# A helical minibinder against the enamine deaminase RidA

The target is the enamine deaminase RidA from Actinomycetes.

Target sequence: MVRHVDVPGVGDPRRFGYAQAVTAGGLLYISGQLGIDEDYQPVSDSFDEQAYRALENVRRVLSAAGGGFEHLVSMTIYLTDMRTAPRFFEIRREILGDTLVSSTAVAVSGLPLPNLQVEVQCVALAPSHPAA

Starting binder sequence: GFSKKEINDLAKKLYKVNREFAKKHPGVPLVQTVKISFLISDAVVIVANAGSKKEAEDNVRKAFDDFIKKNKASDEVLDLLEELLDIFVDFIYQ

Predicted starting complex, target first:
């Protein structure tokens, strides 16, 4: 059974034909998260600010599903410039702490809005019971 | 309970307050305001799923207390946390 996850405080992606996340088969499939604010605008031209925000947006999805970073299984990182990969890994370690994930980072020619530098796509374990 | 629209509006308001704080206080490390956004996200879910107003308030206050114990916050960050908590409590008992 496929179920959609509603994420408070972020834009409604249904007008673009997708959900922020779906659960199926015990897993949570998280749509790619970008360095954008709640109005679908890039937070800045700064790579660091975009990377922090992309991880914030992943965490907002995890919270809405009843989980946290400890539920992460895998993370795919799309960068417009591979030279930023070491900095992303520093930021990720700072944010995730001791949590480890299966990880792939690749360079791409562009992302779905101008001036975006990073997109993060995750799969997590679906939480068994929502927090009360 | 609260409608999805009410919960969504609450979340947007709280995230905006945190974002405005980060802009006004460049001396506060960005990672700290990022961690406060995690607290906001968790607390919004607490409110959305609570079985009563008292349950919502008690659990939100606990989440804020736990955050303060784990993070050594400056006076300006403590002021932000009080403002965010006030917004939650006002929403719960509207």
């Amino acid at each position: 059974m496929v179920r959609h996850v509603d994420v408070p405080g972020v834009g409604d992606p249904r007008r673009f034909g997708y959900a922020q996340a779906v659960t199926a088969g015990g897993l949570l499939y998280i749509s790619g998260q970008l360095g954008i604010d709640e109005d679908y605008q890039p937070v800045s031209d700064s790579f660091d600010e975009q990377a922090y925000r992309a991880l914030e947006n992943v965490r907002r999805v995890l919270s809405a599903a009843g989980g946290g970073f400890e539920h992460l299984v895998s993370m795919t990182i799309y960068l417009t410039d591979m030279r930023t990969a070491p900095r992303f890994f520093e930021i990720r370690r700072e944010i995730l702490g001791d949590t480890l994930v299966s990880s792939t980072a690749v360079a791409v020619s562009g992302l779905p809005l101008p001036n975006l530098q990073v997109e993060v796509q995750c799969v997590a374990l679906a939480p068994s019971h929502p927090a009360a | 309970g609260f409608s999805k629209k009410e919960i969504n509006d609450l979340a947007k308001k709280l995230y905006k307050v945190n974002r405005e704080f980060a802009k006004k206080h460049p001396g506060v490390p960005l990672v700290q305001t990022v961690k406060i956004s995690f607290l906001i996200s968790d607390a919004v879910v607490i409110v959305a799923n609570a079985g009563s107003k008292k349950e919502a308030e008690d659990n939100v206050r606990k989440a804020f207390d736990d955050f303060i114990k784990k993070n050594k916050a400056s006076d300006e960050v403590l002021d932000l946390l009080e403002e965010l908590l006030d917004i939650f409590v006002d929403f719960i008992y509207q």

All structures and effects on binding described here are a model's predictions, plausible estimates that have not been measured.

## The second helix: positions 38 and 44

The first candidate, variant F38E, shows a large loss in predicted affinity. In the starting design, Phe38 of the binder's second helix lies against the target's Glu56, Arg59, Phe69 and Ile95. With glutamate in its place, the model finds no reliable arrangement of the complex, so there are no new contacts to compare. The likely explanation is that the ring covers a largely nonpolar patch, where a carboxylate would shed water at a high cost and sit close to the like charge of Glu56. The starting design remains the parent, the best design so far and the one on which the next mutation is made.

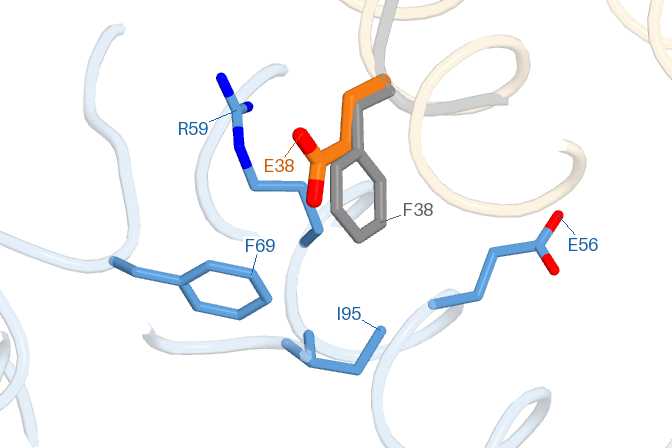
The F38E site with target residues Glu56, Arg59, Phe69 and Ile95; in all close-ups the old side chain is gray, the new one orange and the target's residues blue. Only one of the repeated predictions is pictured each time, with dashes for its possible hydrogen bonds; the discussion ignores those that don't recur across predictions.

Introducing V44I into the binder leaves its predicted affinity about where it was. Val44, farther along the same helix, rests on Pro8 in a loop near the target's N-terminus, and isoleucine does likewise. Both side chains are branched and nonpolar, and the extra carbon apparently finds nothing more to cover. Valine stays.

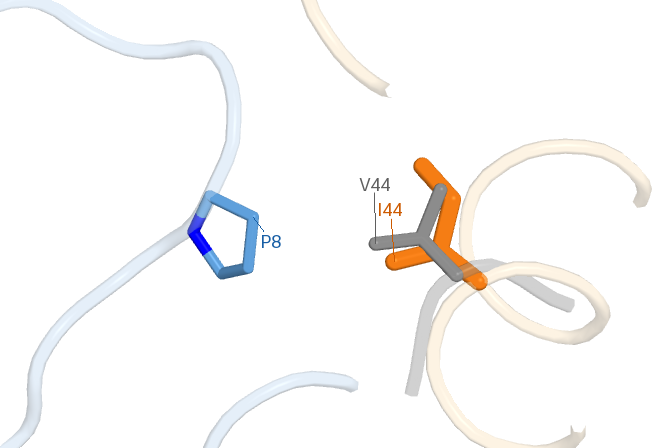
The V44I mutation beside the target's Pro8.

## Both helices: positions 8, 30, 15 and 34

With N8D/L30R, the binder is predicted to hold the target more firmly. Asn8, in the binder's first helix, hydrogen-bonds to the backbone of the target's Gly9, and aspartate preserves that bond. Leu30, in the second helix, leans on the target's Glu49 and Tyr52. Arginine keeps this packing with its long stem and adds a salt bridge to Glu49, while the binder's Lys12 comes to rest against the target's Glu38. The new charge pair is an attractive explanation, but the mutations arrive together and neither can be credited alone. Both pass into the new parent.

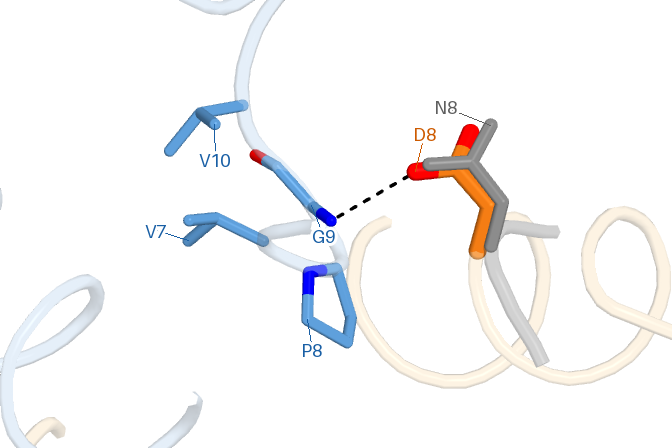
The N8D mutation with the target's Val7, Pro8, Gly9 and Val10.

Within the binder, the Y15Q change decreases the computed affinity for the target. Tyr15 extends from the first helix to touch both Gly9 in the target's loop and Arg60 on a target helix. Glutamine reaches only Arg60. Exchanging a broad ring for a narrow polar side chain may leave this surface less well covered, and the parent keeps its tyrosine.

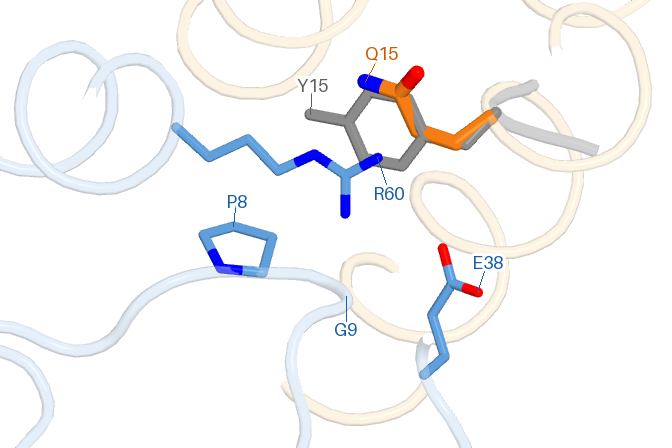
The Y15Q mutation with the target's Pro8, Gly9, Glu38 and Arg60.

The expectation for V34N is that it weakens binding. Val34, one turn from Phe38 on the binder's second helix, fits against the target's Tyr52, Glu56 and Ile95. Asparagine retains only the contact with Ile95 and makes no hydrogen bond to the target. An amide that is partly shielded from water without gaining a partner is usually costly, which may be the trouble here. The mutation is dropped.

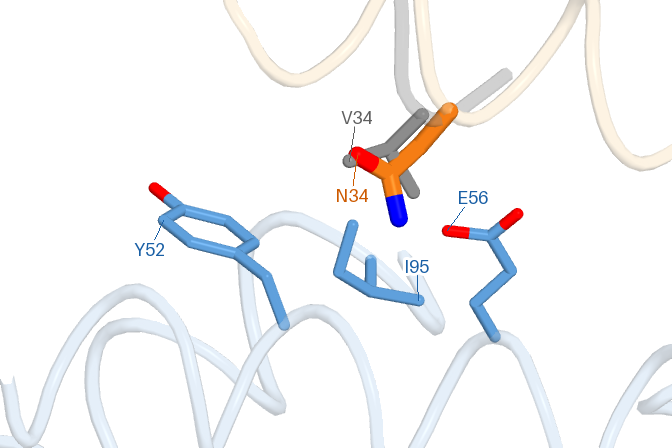
The V34N mutation with the target's Tyr52, Glu56 and Ile95.

## The edge of the interface: position 49

Variant N49Q is level with the parent in predicted affinity. The binder's Asn49, on the second helix, only grazes Ala131 and Ala132 at the target's C-terminus, and glutamine has no lasting contact with the target. Elsewhere a hydrogen bond involving backbone appears between the binder's Ser41 and the target's Ser63, without evident benefit. Position 49 seems too peripheral for this exchange to matter, and asparagine is retained.

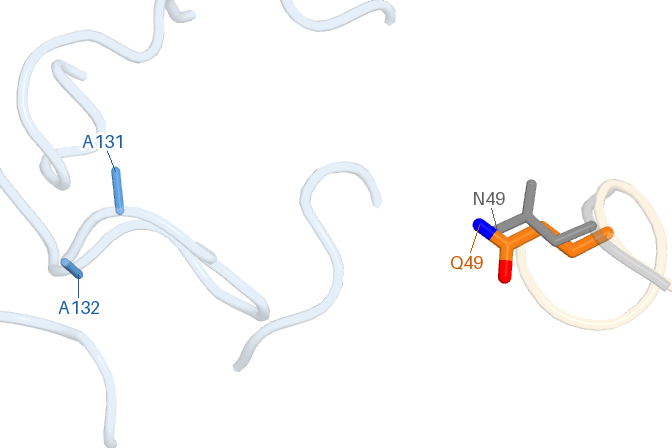
The N49Q mutation near the target's Ala131 and Ala132.

## Facing the target's loop and helix: positions 11, 30, 41 and 15

Introducing A11E/R30K into the binder sharply lowers its predicted affinity. Ala11, in the first helix, sits against the target's Pro8, whereas glutamate merely brushes Pro8 and Arg60. Its neighbors lose their hold too: binder Ile7 leaves Pro8, Asp8 loses its hydrogen bond to Gly9, and Lys12 no longer rests on Gly9. At position 30, lysine keeps the salt bridge to Glu49 and the contact with Tyr52, but stops packing against Glu49. The pattern suggests that a larger, charged residue at position 11 dislodges the first helix from the loop, although this candidate cannot separate the two mutations. Neither is kept.

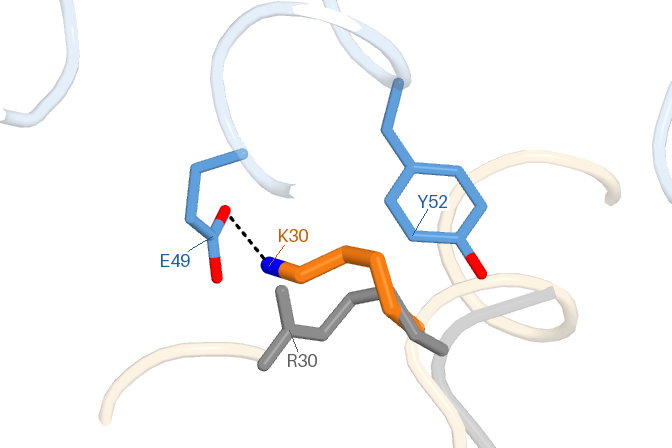
The R30K mutation with the target's Glu49 and Tyr52.

With S41T, the binder is expected to grip the target less firmly. Ser41 on the second helix lies against the target's Arg60, and so does threonine, so the contacts do not explain the loss. The added methyl group may be awkward in a close fit, or the branched side chain may suit the helix less well. Serine stays.

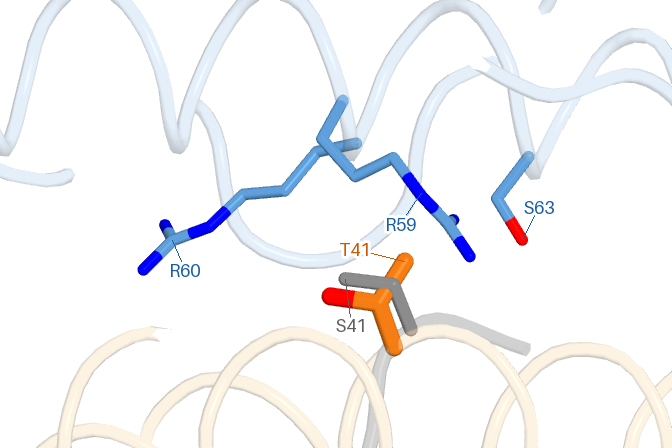
The S41T mutation with the target's Arg59, Arg60 and Ser63.

Within the binder, the Y15M change makes little difference to the modelled affinity. Methionine keeps the tyrosine's contact with the target's Arg60 and gives up Gly9, and the salt bridge from binder Lys4 to target Asp6 also disappears. Since glutamine lost Gly9 as well and fared worse, that contact alone cannot account for both results. More probably, position 15 benefits from a sizable nonpolar surface against the stem of Arg60, which tyrosine and methionine both supply. With nothing gained, Tyr15 remains.

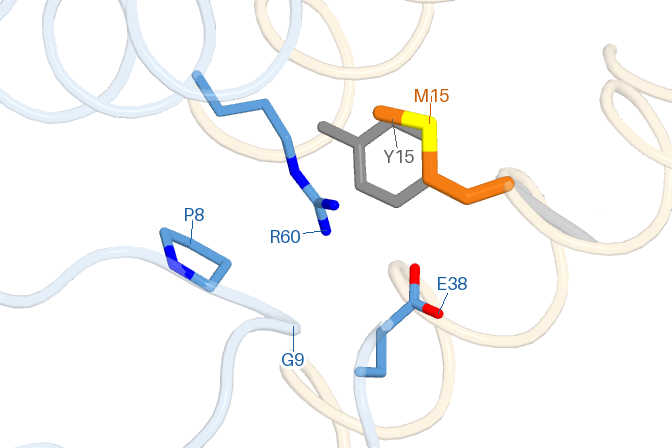
The Y15M mutation with the target's Pro8, Gly9, Glu38 and Arg60.

The prediction for A11I is that it weakens binding. Isoleucine touches the target's Pro8 as alanine does, but the effects spread. In the binder's second helix, Val44 loses Pro8 and Val45 loses Ser63, while hydrogen bonds appear from binder Tyr15 to target Arg60 and between Ser41 and Ser63. The bulkier residue seems to act as a wedge, shifting the binder in a way that the new bonds do not repay. Alanine is kept, and the result agrees with the earlier hint that position 11 has little spare room.

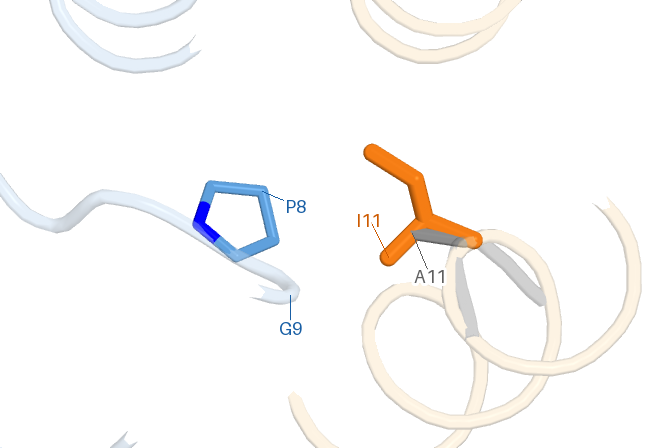
The A11I mutation with the target's Pro8 and Gly9.

## Charged residues across the interface: positions 30, 42 and 19

Variant R30Y shows a loss in predicted affinity. The binder's Arg30 lies along the target's Glu49 and Tyr52 and forms a salt bridge with the glutamate. Tyrosine keeps only the contact with Tyr52, and a hydrogen bond gained between binder Ser37 and target Glu56 does not make up the difference. A neutral ring can pack here but cannot complement the nearby acid, which is the probable reason for the decline. Arginine stays.

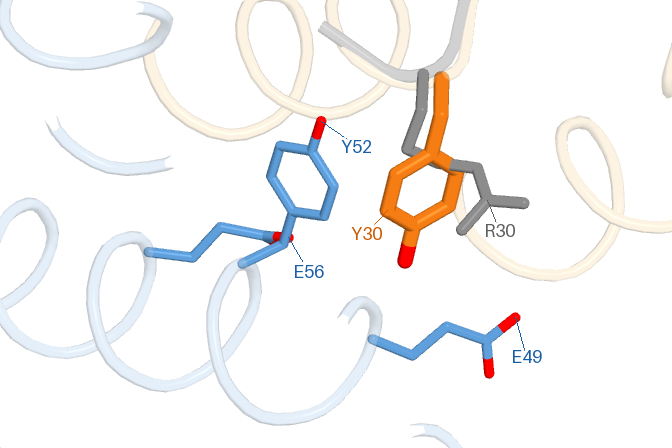
The R30Y mutation with the target's Glu49, Tyr52 and Glu56.

Introducing D42T into the binder greatly lowers its computed affinity. Asp42, one turn beyond Phe38, makes a salt bridge with the target's Arg59 and a hydrogen bond with Ser63. Threonine makes neither and is left in only faint contact with Arg59. Its hydroxyl is polar, but lacks the charge and reach of a carboxylate. The size of the loss suggests that Asp42 is a polar anchor of the second helix, and the parent retains it.

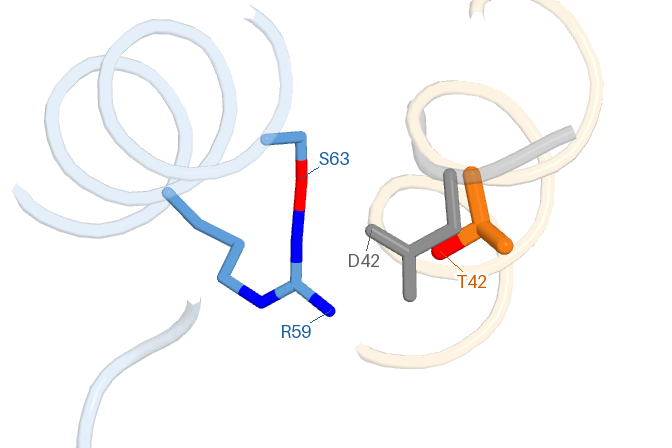
The D42T mutation with the target's Arg59 and Ser63.

With R19E, the binder is predicted to hold the target more tightly. Arg19, in the first helix, forms a salt bridge with the target's Glu38, but also lies close to the positive charge of Arg53. Glutamate gives up Glu38 and pairs with Arg53 instead. The reversal thus exchanges one salt bridge for another while removing a repulsion, which plausibly explains the gain. A charged residue is best judged by all its neighbors, even when it already has a partner. This candidate becomes the parent.

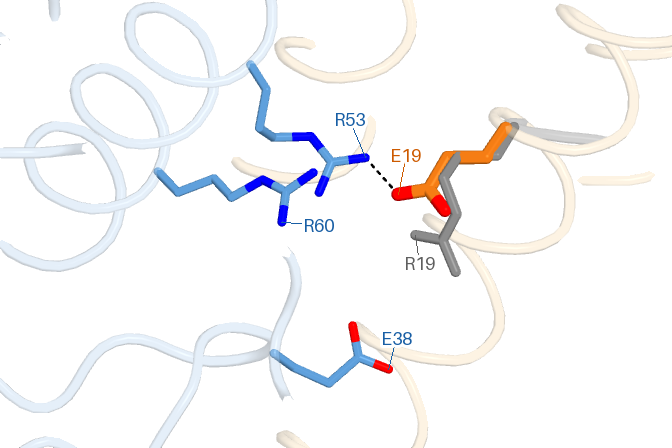
The R19E mutation with the target's Glu38, Arg53 and Arg60.

## Around the target's Tyr52 and Glu56: positions 34 and 30

Within the binder, the V34A change increases the predicted affinity for the target. Valine touches the target's Tyr52, Glu56 and Ile95, while alanine touches only Glu56, so direct packing does not explain the improvement. Alanine favors helices more than valine or asparagine does, and its small size may let neighboring side chains settle better. It also avoids placing an unpaired amide in the interface, as asparagine apparently did. Ala34 is carried forward.

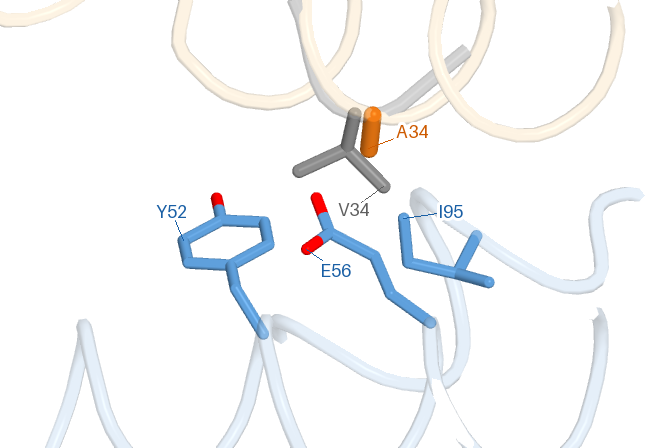
The V34A mutation with the target's Tyr52, Glu56 and Ile95.

The expectation for R30K, now made alone, is that it weakens binding. In the present parent, the binder's Arg30 rests on the target's Tyr52 and forms salt bridges with both Glu49 and Glu56. Lysine packs against Glu49 and Tyr52 and still pairs with Glu49, but misses Glu56. Arginine's broad guanidinium group can span two acids more readily than lysine's compact amine, so shape seems to matter here along with charge. Arg30 stays. This loss is smaller than that of A11E/R30K, which suggests that Glu11 contributed there, though the parents differ.

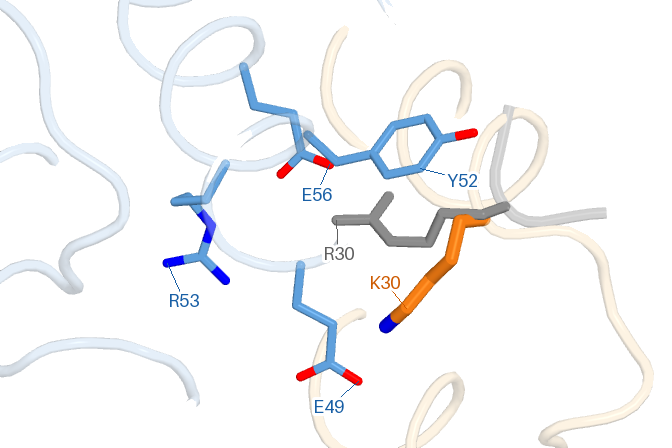
The R30K mutation with the target's Glu49, Tyr52, Arg53 and Glu56.

## The target's Gly9 backbone: position 8

Variant D8I shows a large loss in predicted affinity. The binder's Asp8, like the asparagine before it, hydrogen-bonds to the backbone of the target's Gly9. Isoleucine has no polar group to offer and lies against Pro8 instead, while binder Lys12 loses its contact with Gly9. The hydrogen bond probably fixes the loop's position against the first helix, a job that nonpolar packing cannot take over. Aspartate is retained.

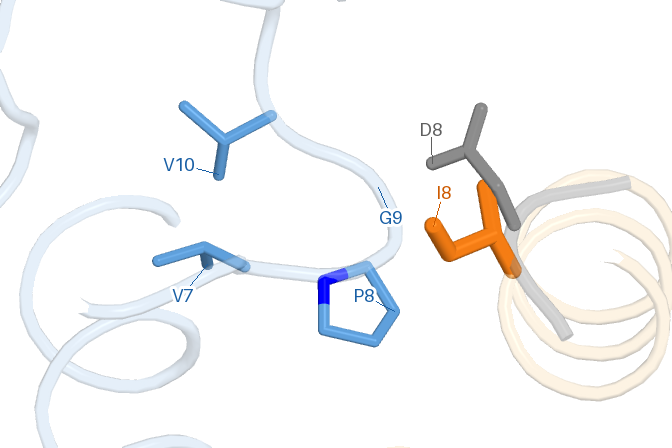
The D8I mutation with the target's Val7, Pro8, Gly9 and Val10.

## The assembled interface

The best design overall is the V34A candidate, which carries N8D/R19E/L30R/V34A relative to the start. It is predicted to bind far better than the starting design, and its interface is modelled with confidence.

Final binder sequence: GFSKKEIDDLAKKLYKVNEEFAKKHPGVPRVQTAKISFLISDAVVIVANAGSKKEAEDNVRKAFDDFIKKNKASDEVLDLLEELLDIFVDFIYQ

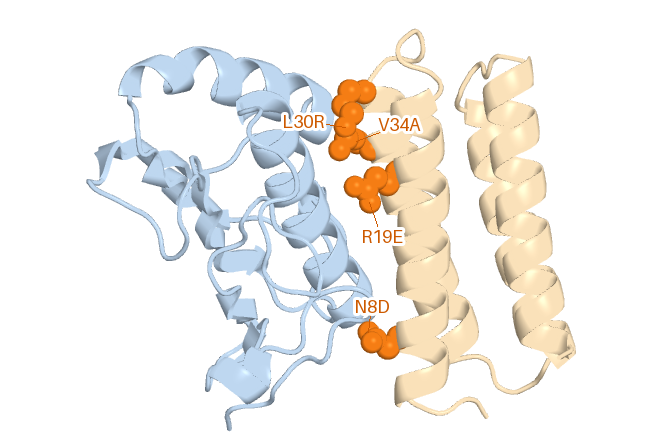
The whole final complex, with the target in pale blue, the binder in pale orange and the side chains that differ from the start as orange spheres.

Along the target's helical face, the predictions favor a large nonpolar residue at binder position 38, where phenylalanine covers Phe69, Ile95 and parts of Glu56 and Arg59, together with aspartate at 42 to engage Arg59 and Ser63. They favor charges matched to the target's own: arginine at 30 between Glu49 and Glu56, and glutamate at 19 opposite Arg53. Alanine is preferred at 34, and serine over threonine at 41.

At the target's Pro8 and Gly9 loop, they favor a short hydrogen-bonding side chain at binder position 8 and a small one at 11. Tyrosine or methionine serves at 15 against Arg60, and valine or isoleucine at 44 against Pro8. The choices to avoid, on these predictions, are an acid at 38, a nonpolar residue at 8, bulk at 11, polar amides at 15 and 34, a positive charge beside the target's Arg53, and replacements that break the salt bridges of Arg30 or Asp42.